Interviewer: The target is the probable transcription termination protein NusA, from archaea: MARVRLSMEDMALIASFDRITGASAVDVVRDDDGERIIFVVRAKQLGKAIGRGGANVKAAADAFGRTIDVVEMAETAEEFVKSALAPARVEDVKIIVHRDGNRVASVTVKTEDRGIAIGRDGRNVARARMLARRHFDLSNVVIA

The starting binder is a nanobody: EVQLVESGGGLVQAGGSLRLSCVASGIDFSTAALAWYRQPPGNERDWVATIIKDRLLYADSVKGRFTVSRDNAKNTLYLQMNSLEPEDTATYYCWDIRNIIWGQGTLVTVSS

Predicted starting complex, target first:
Amino acid sequence: MARVRLSMEDMALIASFDRITGASAVDVVRDDDGERIIFVVRAKQLGKAIGRGGANVKAAADAFGRTIDVVEMAETAEEFVKSALAPARVEDVKIIVHRDGNRVASVTVKTEDRGIAIGRDGRNVARARMLARRHFDLSNVVIA
Amino acid sequence: EVQLVESGGGLVQAGGSLRLSCVASGIDFSTAALAWYRQPPGNERDWVATIIKDRLLYADSVKGRFTVSRDNAKNTLYLQMNSLEPEDTATYYCWDIRNIIWGQGTLVTVSS
């Protein structure tokens, strides 16, 4: 998280999210087509970001006019990858370090959740890969 | 094609009042989510106030002194600033949350 650079627009988005939900985001990423905004919130603040019955994240979606994804920051790459693949139920994450220095997360999910982990057109695993590279310098996230 | 143009900044004595305007074009103003930010000299932009649908939100530092309002017929967002302090000196920006676009800013200088 220490190496993430935030633009003025990013900081304004984070501040607005904080005001709406009460949760502190440490990062924000906009999807390529502009239809989705991804907030990475501080550890232990996912529940606050979502709110009772989803009220907070719905209020944020209404305010931004966009679909809002929320991912919880974690202290370790393993826990972060697990968070980034939600709602898929992750059973295990192994960080494999190759000789060239590349670090890859190998993820085991519940069999029935493999489709959820990958997502429509691979969007969920692609999001996890991007965030894992951005925050933990992982070269890849592979669903085993 | 979305444009935000701020105006109304200037020099004012401490304790004085000033009203800033932000004229918007290219957006549906009646449903817009809009905010005021300010950038003190040599500092980062700080949030001041937001209007989203039915909600008005204010930074603690301006509560009771600043009021946001809008005139949908004129596509104009207002920031009424009362009881100004030297610490309120900044360039004030209007921001459209949904389109992620800033105005050019208007400078407010509050002299002691």

Where do they meet?

Designer: On a mostly helical surface. Target M8, A12, L13, I20, A63 and F64 offer nonpolar contact, alongside charged E9, R19, R30, D62 and R66. The nanobody uses CDR2 residues I52 and L57, CDR3 residues W95, I97, R98 and I100, and framework residues Y37, R45, W47 and W102. Numbering runs sequentially along each chain, without an antibody scheme. All structures and binding effects here are computed, not measured.

Interviewer: Is a nanobody with A33L and I97L worth synthesizing for tighter binding?

Designer: No, it is predicted to bind worse. Originally, A33 in CDR1 grazes target A63 and I97 rests against target F64. The variant cannot be placed reliably. Leucine may crowd position 33, but neither substitution is isolated.

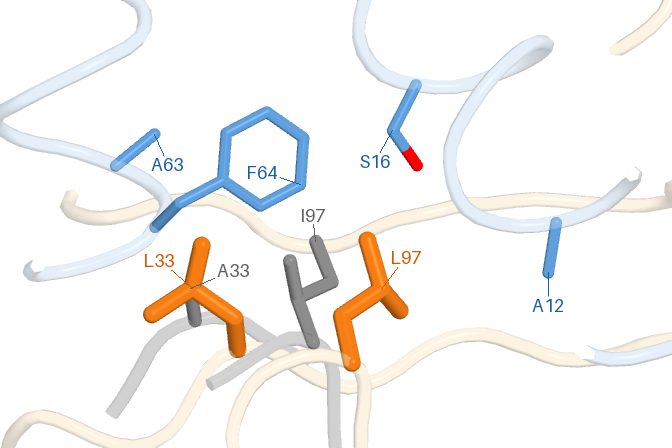
A33L and I97L, with old side chains gray, new ones orange, and target A12, S16, A63 and F64 blue. In every panel, a dashed line is a polar contact in that particular model; some don't hold up in repeat predictions, and the text doesn't count them.

Interviewer: Does I97F enhance affinity over the starting design?

Designer: No, predicted affinity is diminished. An aromatic ring might seem a natural partner for target F64, yet no dependable binding geometry emerges. Perhaps the space that isoleucine fills is too small for it.

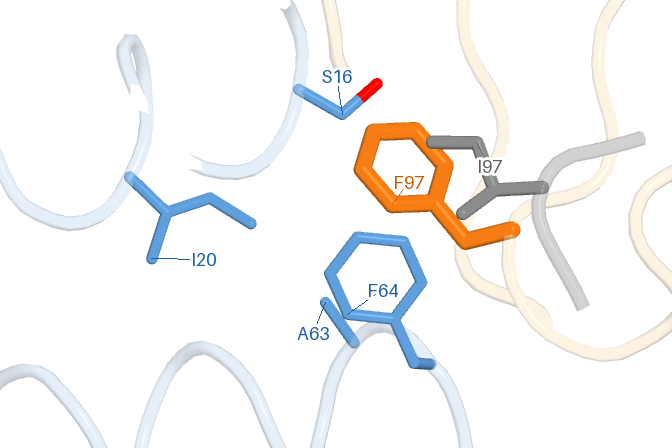
I97F with target S16, I20, A63 and F64.

Interviewer: How would you classify the effect of I52L with I97L?

Designer: Predicted binding is increased, making this the current lead. Binder position 52 keeps target I20 but loses A63, while position 97 keeps target F64 and adds S16. Leucine branches farther from the backbone than isoleucine and may fit better, though the gain belongs to the pair.

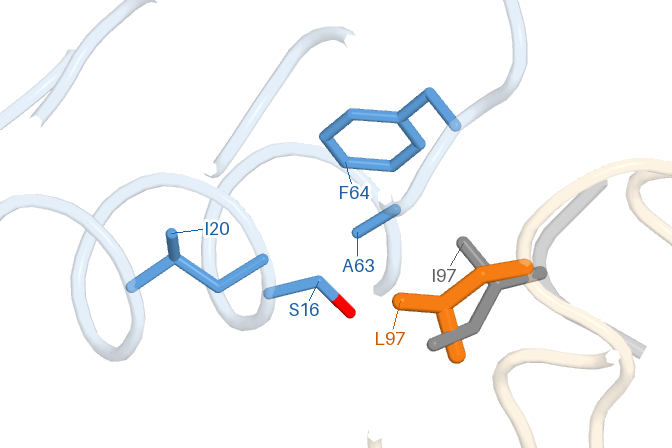
I97L with target S16, I20, A63 and F64.

Interviewer: Could L97W with N99Y give a tighter hold?

Designer: No, the modelled hold is far looser. In the lead, L97 meets target S16 and F64, and N99 only brushes target R66. The variant has no trustworthy placement. Crowding at 97 would agree with the phenylalanine result, but the tyrosine may contribute.

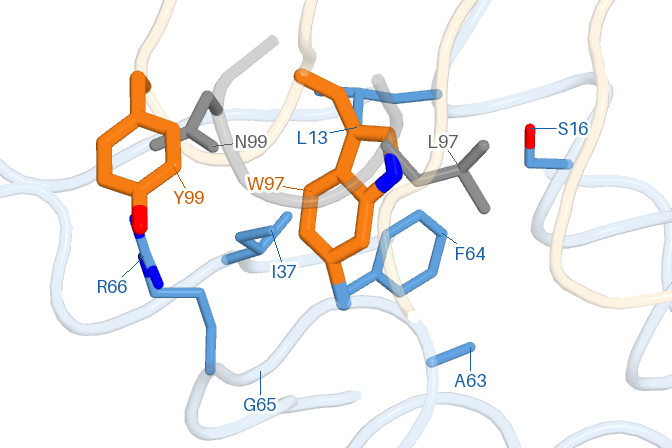
L97W and N99Y with target L13, S16, I37, A63, F64, G65 and R66.

Interviewer: Would R55I with I100L bind less well than the current lead?

Designer: Yes, much less well, by prediction. Binder R55 hydrogen-bonds to the backbone of target I20, which an isoleucine side chain cannot do. Binder I100 lies against target E9, L13 and R30, where leucine changes the shape. Either could matter, and the new contacts are unresolved.

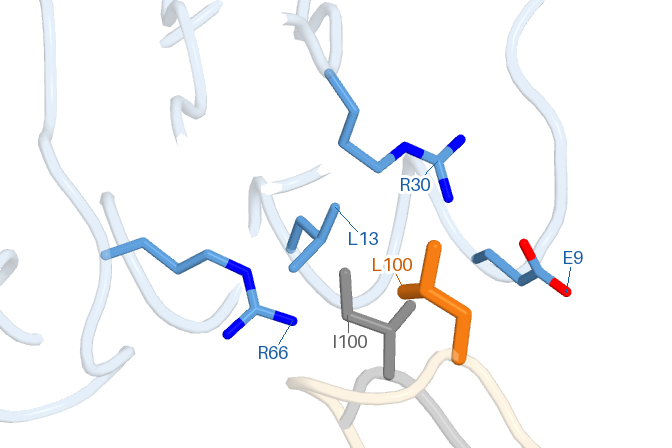
I100L with target E9, L13, R30 and R66.

Interviewer: Is R98P with I100H worth making?

Designer: No, it is expected to bind far worse, and no convincing complex forms. Binder R98 hydrogen-bonds to the backbone of target D62 and A63, lies along F64 and G65, and bonds through its own backbone to target R66. Proline lacks both the long side chain and a backbone NH, so it plausibly disrupts this network. Histidine also brings polarity beside target L13.

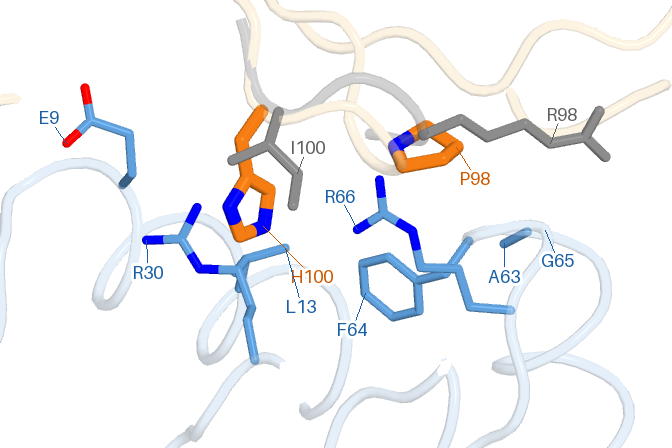
R98P and I100H laid onto the earlier design's pose, with target E9, L13, R30, A63, F64, G65 and R66.

Interviewer: Does L52W show enhanced affinity?

Designer: No, predicted affinity is comparable, so the lead keeps L52. Leucine touches target I20, whereas tryptophan also reaches A59 and A63 and hydrogen-bonds to D62. The contacts don't explain why that broader footprint brings no gain.

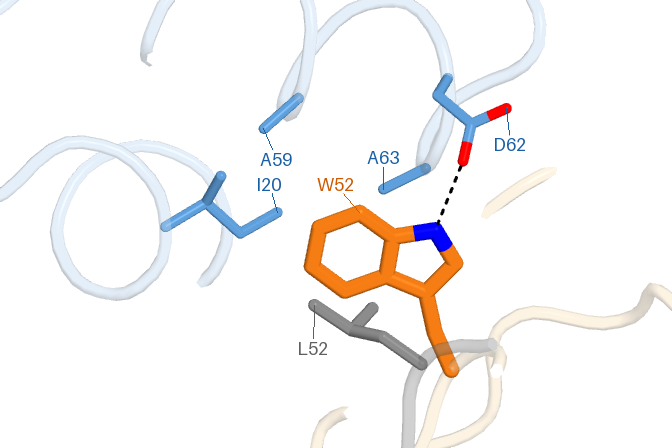
L52W with target I20, A59, D62 and A63.

Interviewer: With L57W and I100Y, is binding increased, decreased or unchanged?

Designer: Decreased, in the prediction. Binder W57 retains target R19, adds a hydrogen bond to its backbone and reaches I20. Binder Y100 retains target L13 and R30 but loses E9. Elsewhere, binder W47 gains target A15, binder L52 trades target I20 for A63, and binder W95 loses target L13. The larger rings may shift the whole interface unfavorably.

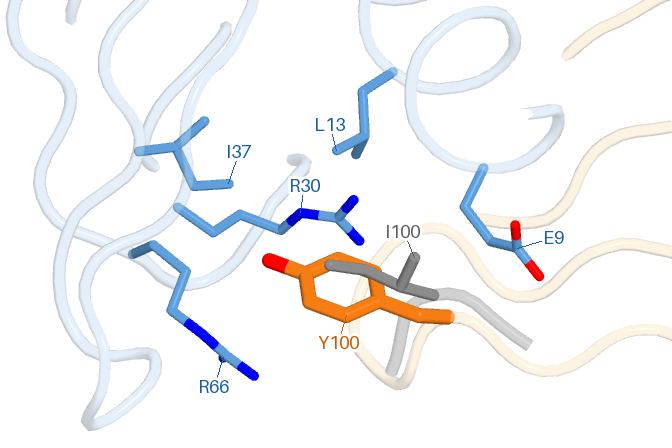
I100Y with target E9, L13, R30, I37 and R66.

Interviewer: Could R55Y with L97S tighten the hold?

Designer: No, a much looser hold is predicted, with no reliable arrangement to inspect. The pair removes the arginine that bonds to target I20's backbone and the leucine that covers target S16 and F64. Small, polar serine would probably leave that ring less buried, although its share of the loss is unknown.

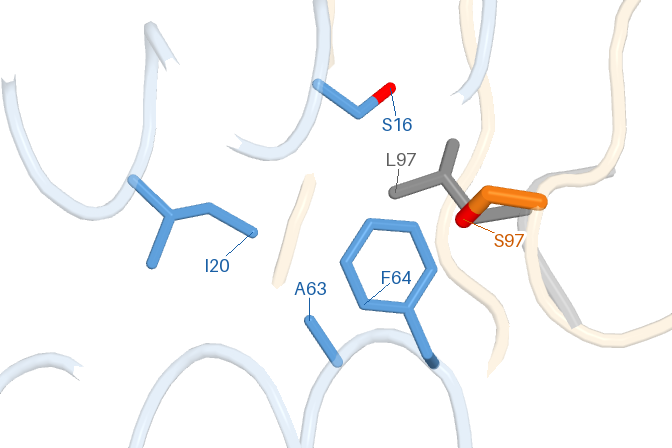
L97S with target S16, I20, A63 and F64.

Interviewer: Would L52W with L57F bind less well than the current lead?

Designer: No, it is predicted to bind better, and both substitutions carry forward. Binder W52 extends from target I20 to A59, D62 and A63, while F57 stays against target R19. Target A63 gains contact with binder L97, but loses binder A33 and its hydrogen bond from binder R98. Since L52W alone makes no clear difference, F57 appears to help, at least alongside W52. Its flat ring may suit the target arginine better than leucine does.

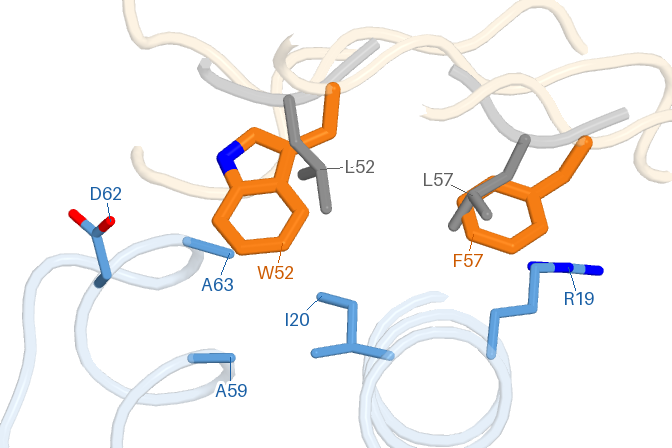
L52W and L57F with target R19, I20, A59, D62 and A63.

Interviewer: Would R98D with I100Q merit synthesis?

Designer: No, computed binding is far worse, and the geometry is uncertain. Aspartate replaces the arginine that bonds to target D62's backbone, so a short, negative side chain may now be repelled by that acidic residue. Glutamine also replaces a nonpolar side chain resting on target E9 and L13.

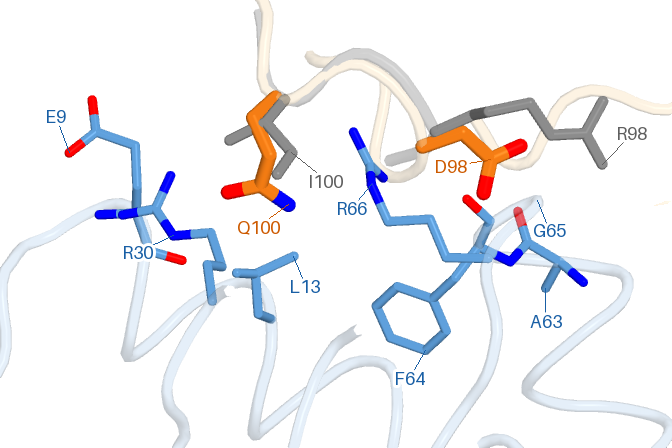
R98D and I100Q laid onto the earlier design's pose, with target E9, L13, R30, A63, F64, G65 and R66.

Interviewer: Is affinity enhanced by R55Y with W95L?

Designer: No, it is greatly diminished in the model, which finds no credible placement. In the lead, R55 bonds to target I20's backbone and W95 covers target A12. Leucine may be too small to fill the space over that alanine, but the two effects cannot be separated.

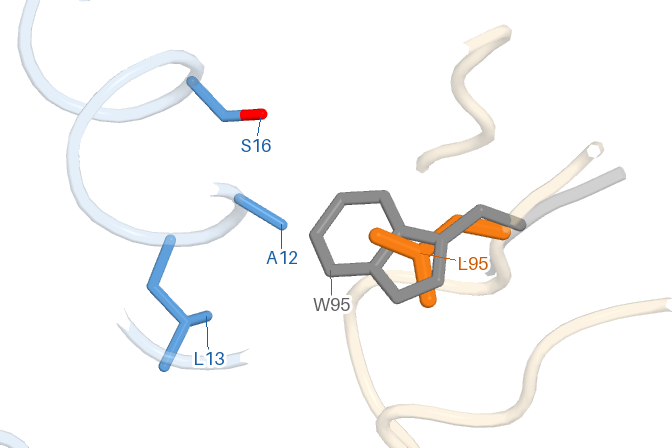
W95L with target A12, L13 and S16.

Interviewer: How would you classify T31K?

Designer: Predicted binding is increased, and K31 joins the current lead. Neither threonine nor lysine at this CDR1 position keeps a lasting contact with the target. Elsewhere, binder R98 gains a salt bridge with target D62 and recovers its bond to A63's backbone, while binder R55 loses its bond to target I20. The benefit may be indirect, perhaps electrostatic.

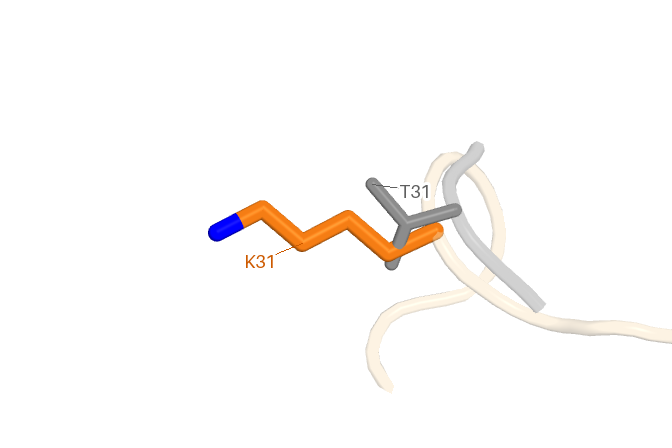
T31K, with no target residue close enough to draw.

Interviewer: Could R55G with I100Y strengthen the grip?

Designer: No, the predicted grip is far weaker, with no well-defined complex. In this lead, R55 only skims target R19 and I20, while I100 meets target E9, L13 and R30. Glycine may loosen CDR2, and tyrosine may fit poorly at 100, consistent with its earlier appearance.

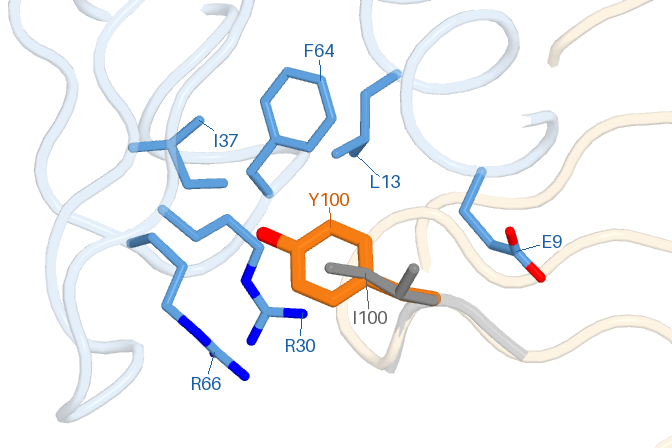
I100Y with target E9, L13, R30, I37, F64 and R66.

Interviewer: Would R98T bind less well?

Designer: Yes, far less well, according to the model. Threonine keeps the hydrogen bonds with target A63 and R66 and the contact with F64. It loses target G65 and both the salt bridge and the backbone bond with D62. Binder W95 gains target L13, evidently without compensating. This design isolates the arginine and suggests that its reach and charge matter.

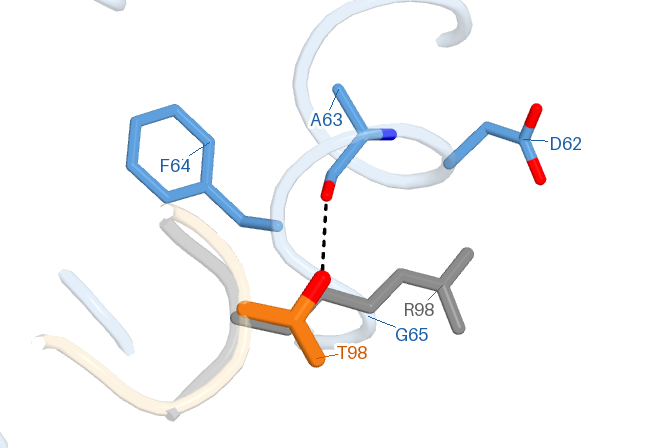
R98T with target D62, A63, F64 and G65.

Interviewer: Is W52F with L97I worth synthesizing?

Designer: No, it is predicted to bind worse. Binder F52 keeps target D62 and A63 but loses I20 and A59. Binder I97 keeps target S16 and F64 but loses A63, which binder A33 now touches. Hydrogen bonds from binder R98 to target A63 and binder W102 to target E9 also disappear, suggesting a wider loosening.

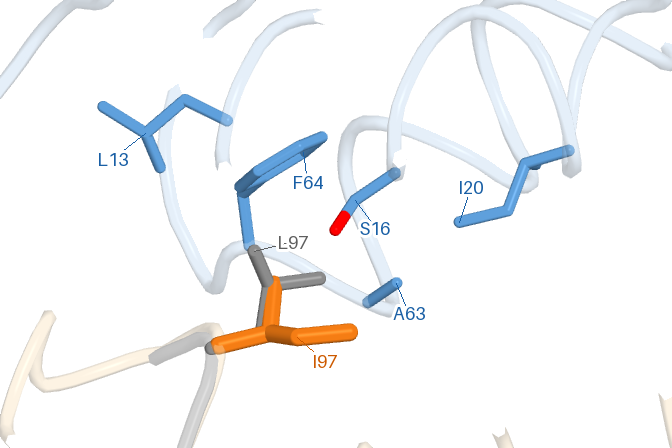
L97I with target L13, S16, I20, A63 and F64.

Interviewer: Does W52F alone enhance affinity over the current lead?

Designer: No, predicted affinity is sharply diminished. The smaller ring keeps target A59, D62 and A63 but loses I20. Target A63 loses binder L97 and its bond from R98, while gaining A33, and binder R55 bonds again to target I20. Tryptophan's span seems important in this lead, although leucine does about as well in an earlier one. The milder loss when L97I is included also cautions against assuming leucine always beats isoleucine at 97.

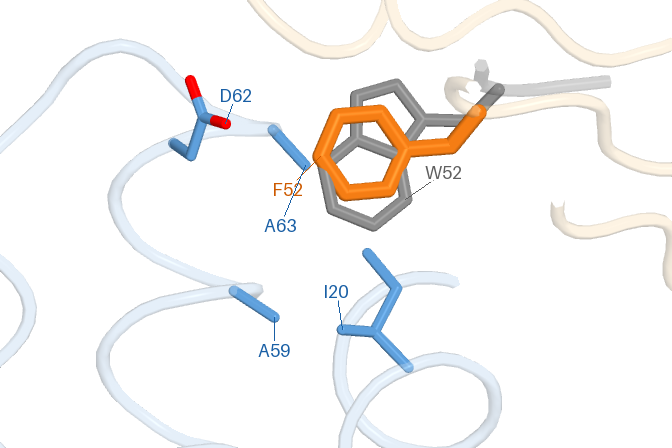
W52F with target I20, A59, D62 and A63.

Interviewer: Which design is best overall?

Designer: The one carrying T31K, I52W, L57F and I97L. It is predicted to bind far better than the start, with moderate confidence in its interface. Its sequence is: EVQLVESGGGLVQAGGSLRLSCVASGIDFSKAALAWYRQPPGNERDWVATIWKDRLFYADSVKGRFTVSRDNAKNTLYLQMNSLEPEDTATYYCWDLRNIIWGQGTLVTVSS

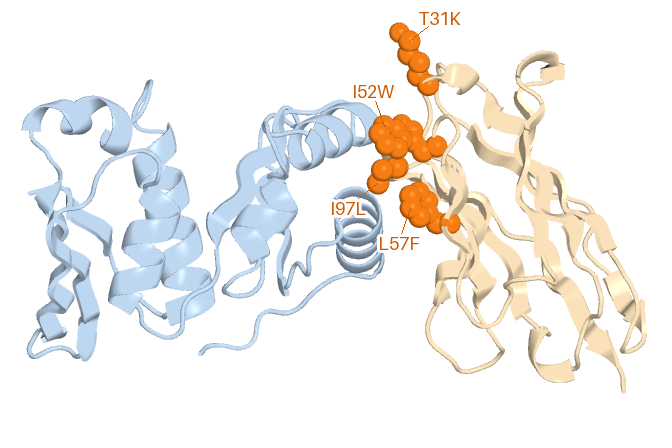
The final complex, with the target pale blue, the binder pale orange, and side chains that differ from the start as orange spheres.

Interviewer: What does this target want from a binder?

Designer: The predictions favor nonpolar coverage of its helices, with positive charge beside target D62, which forms salt bridges with binder R98 and K53. Arginine at 98 has particularly clear support. They also favor tryptophan at 52, spanning target I20 to A63, together with phenylalanine at 57 against target R19. Position 97 suits a medium aliphatic side chain against target F64, and lysine at 31 helps without steady contact.

Binder W95, I100 and W102 cover the helix running through target M8 to L13 and seem worth keeping, as does binder R55, although 55, 95 and 100 change only in paired designs and 102 is untested. The predictions argue against replacing R98, shrinking W52 to phenylalanine, or putting an aromatic ring at 97. A broader footprint alone does not ensure tighter predicted binding.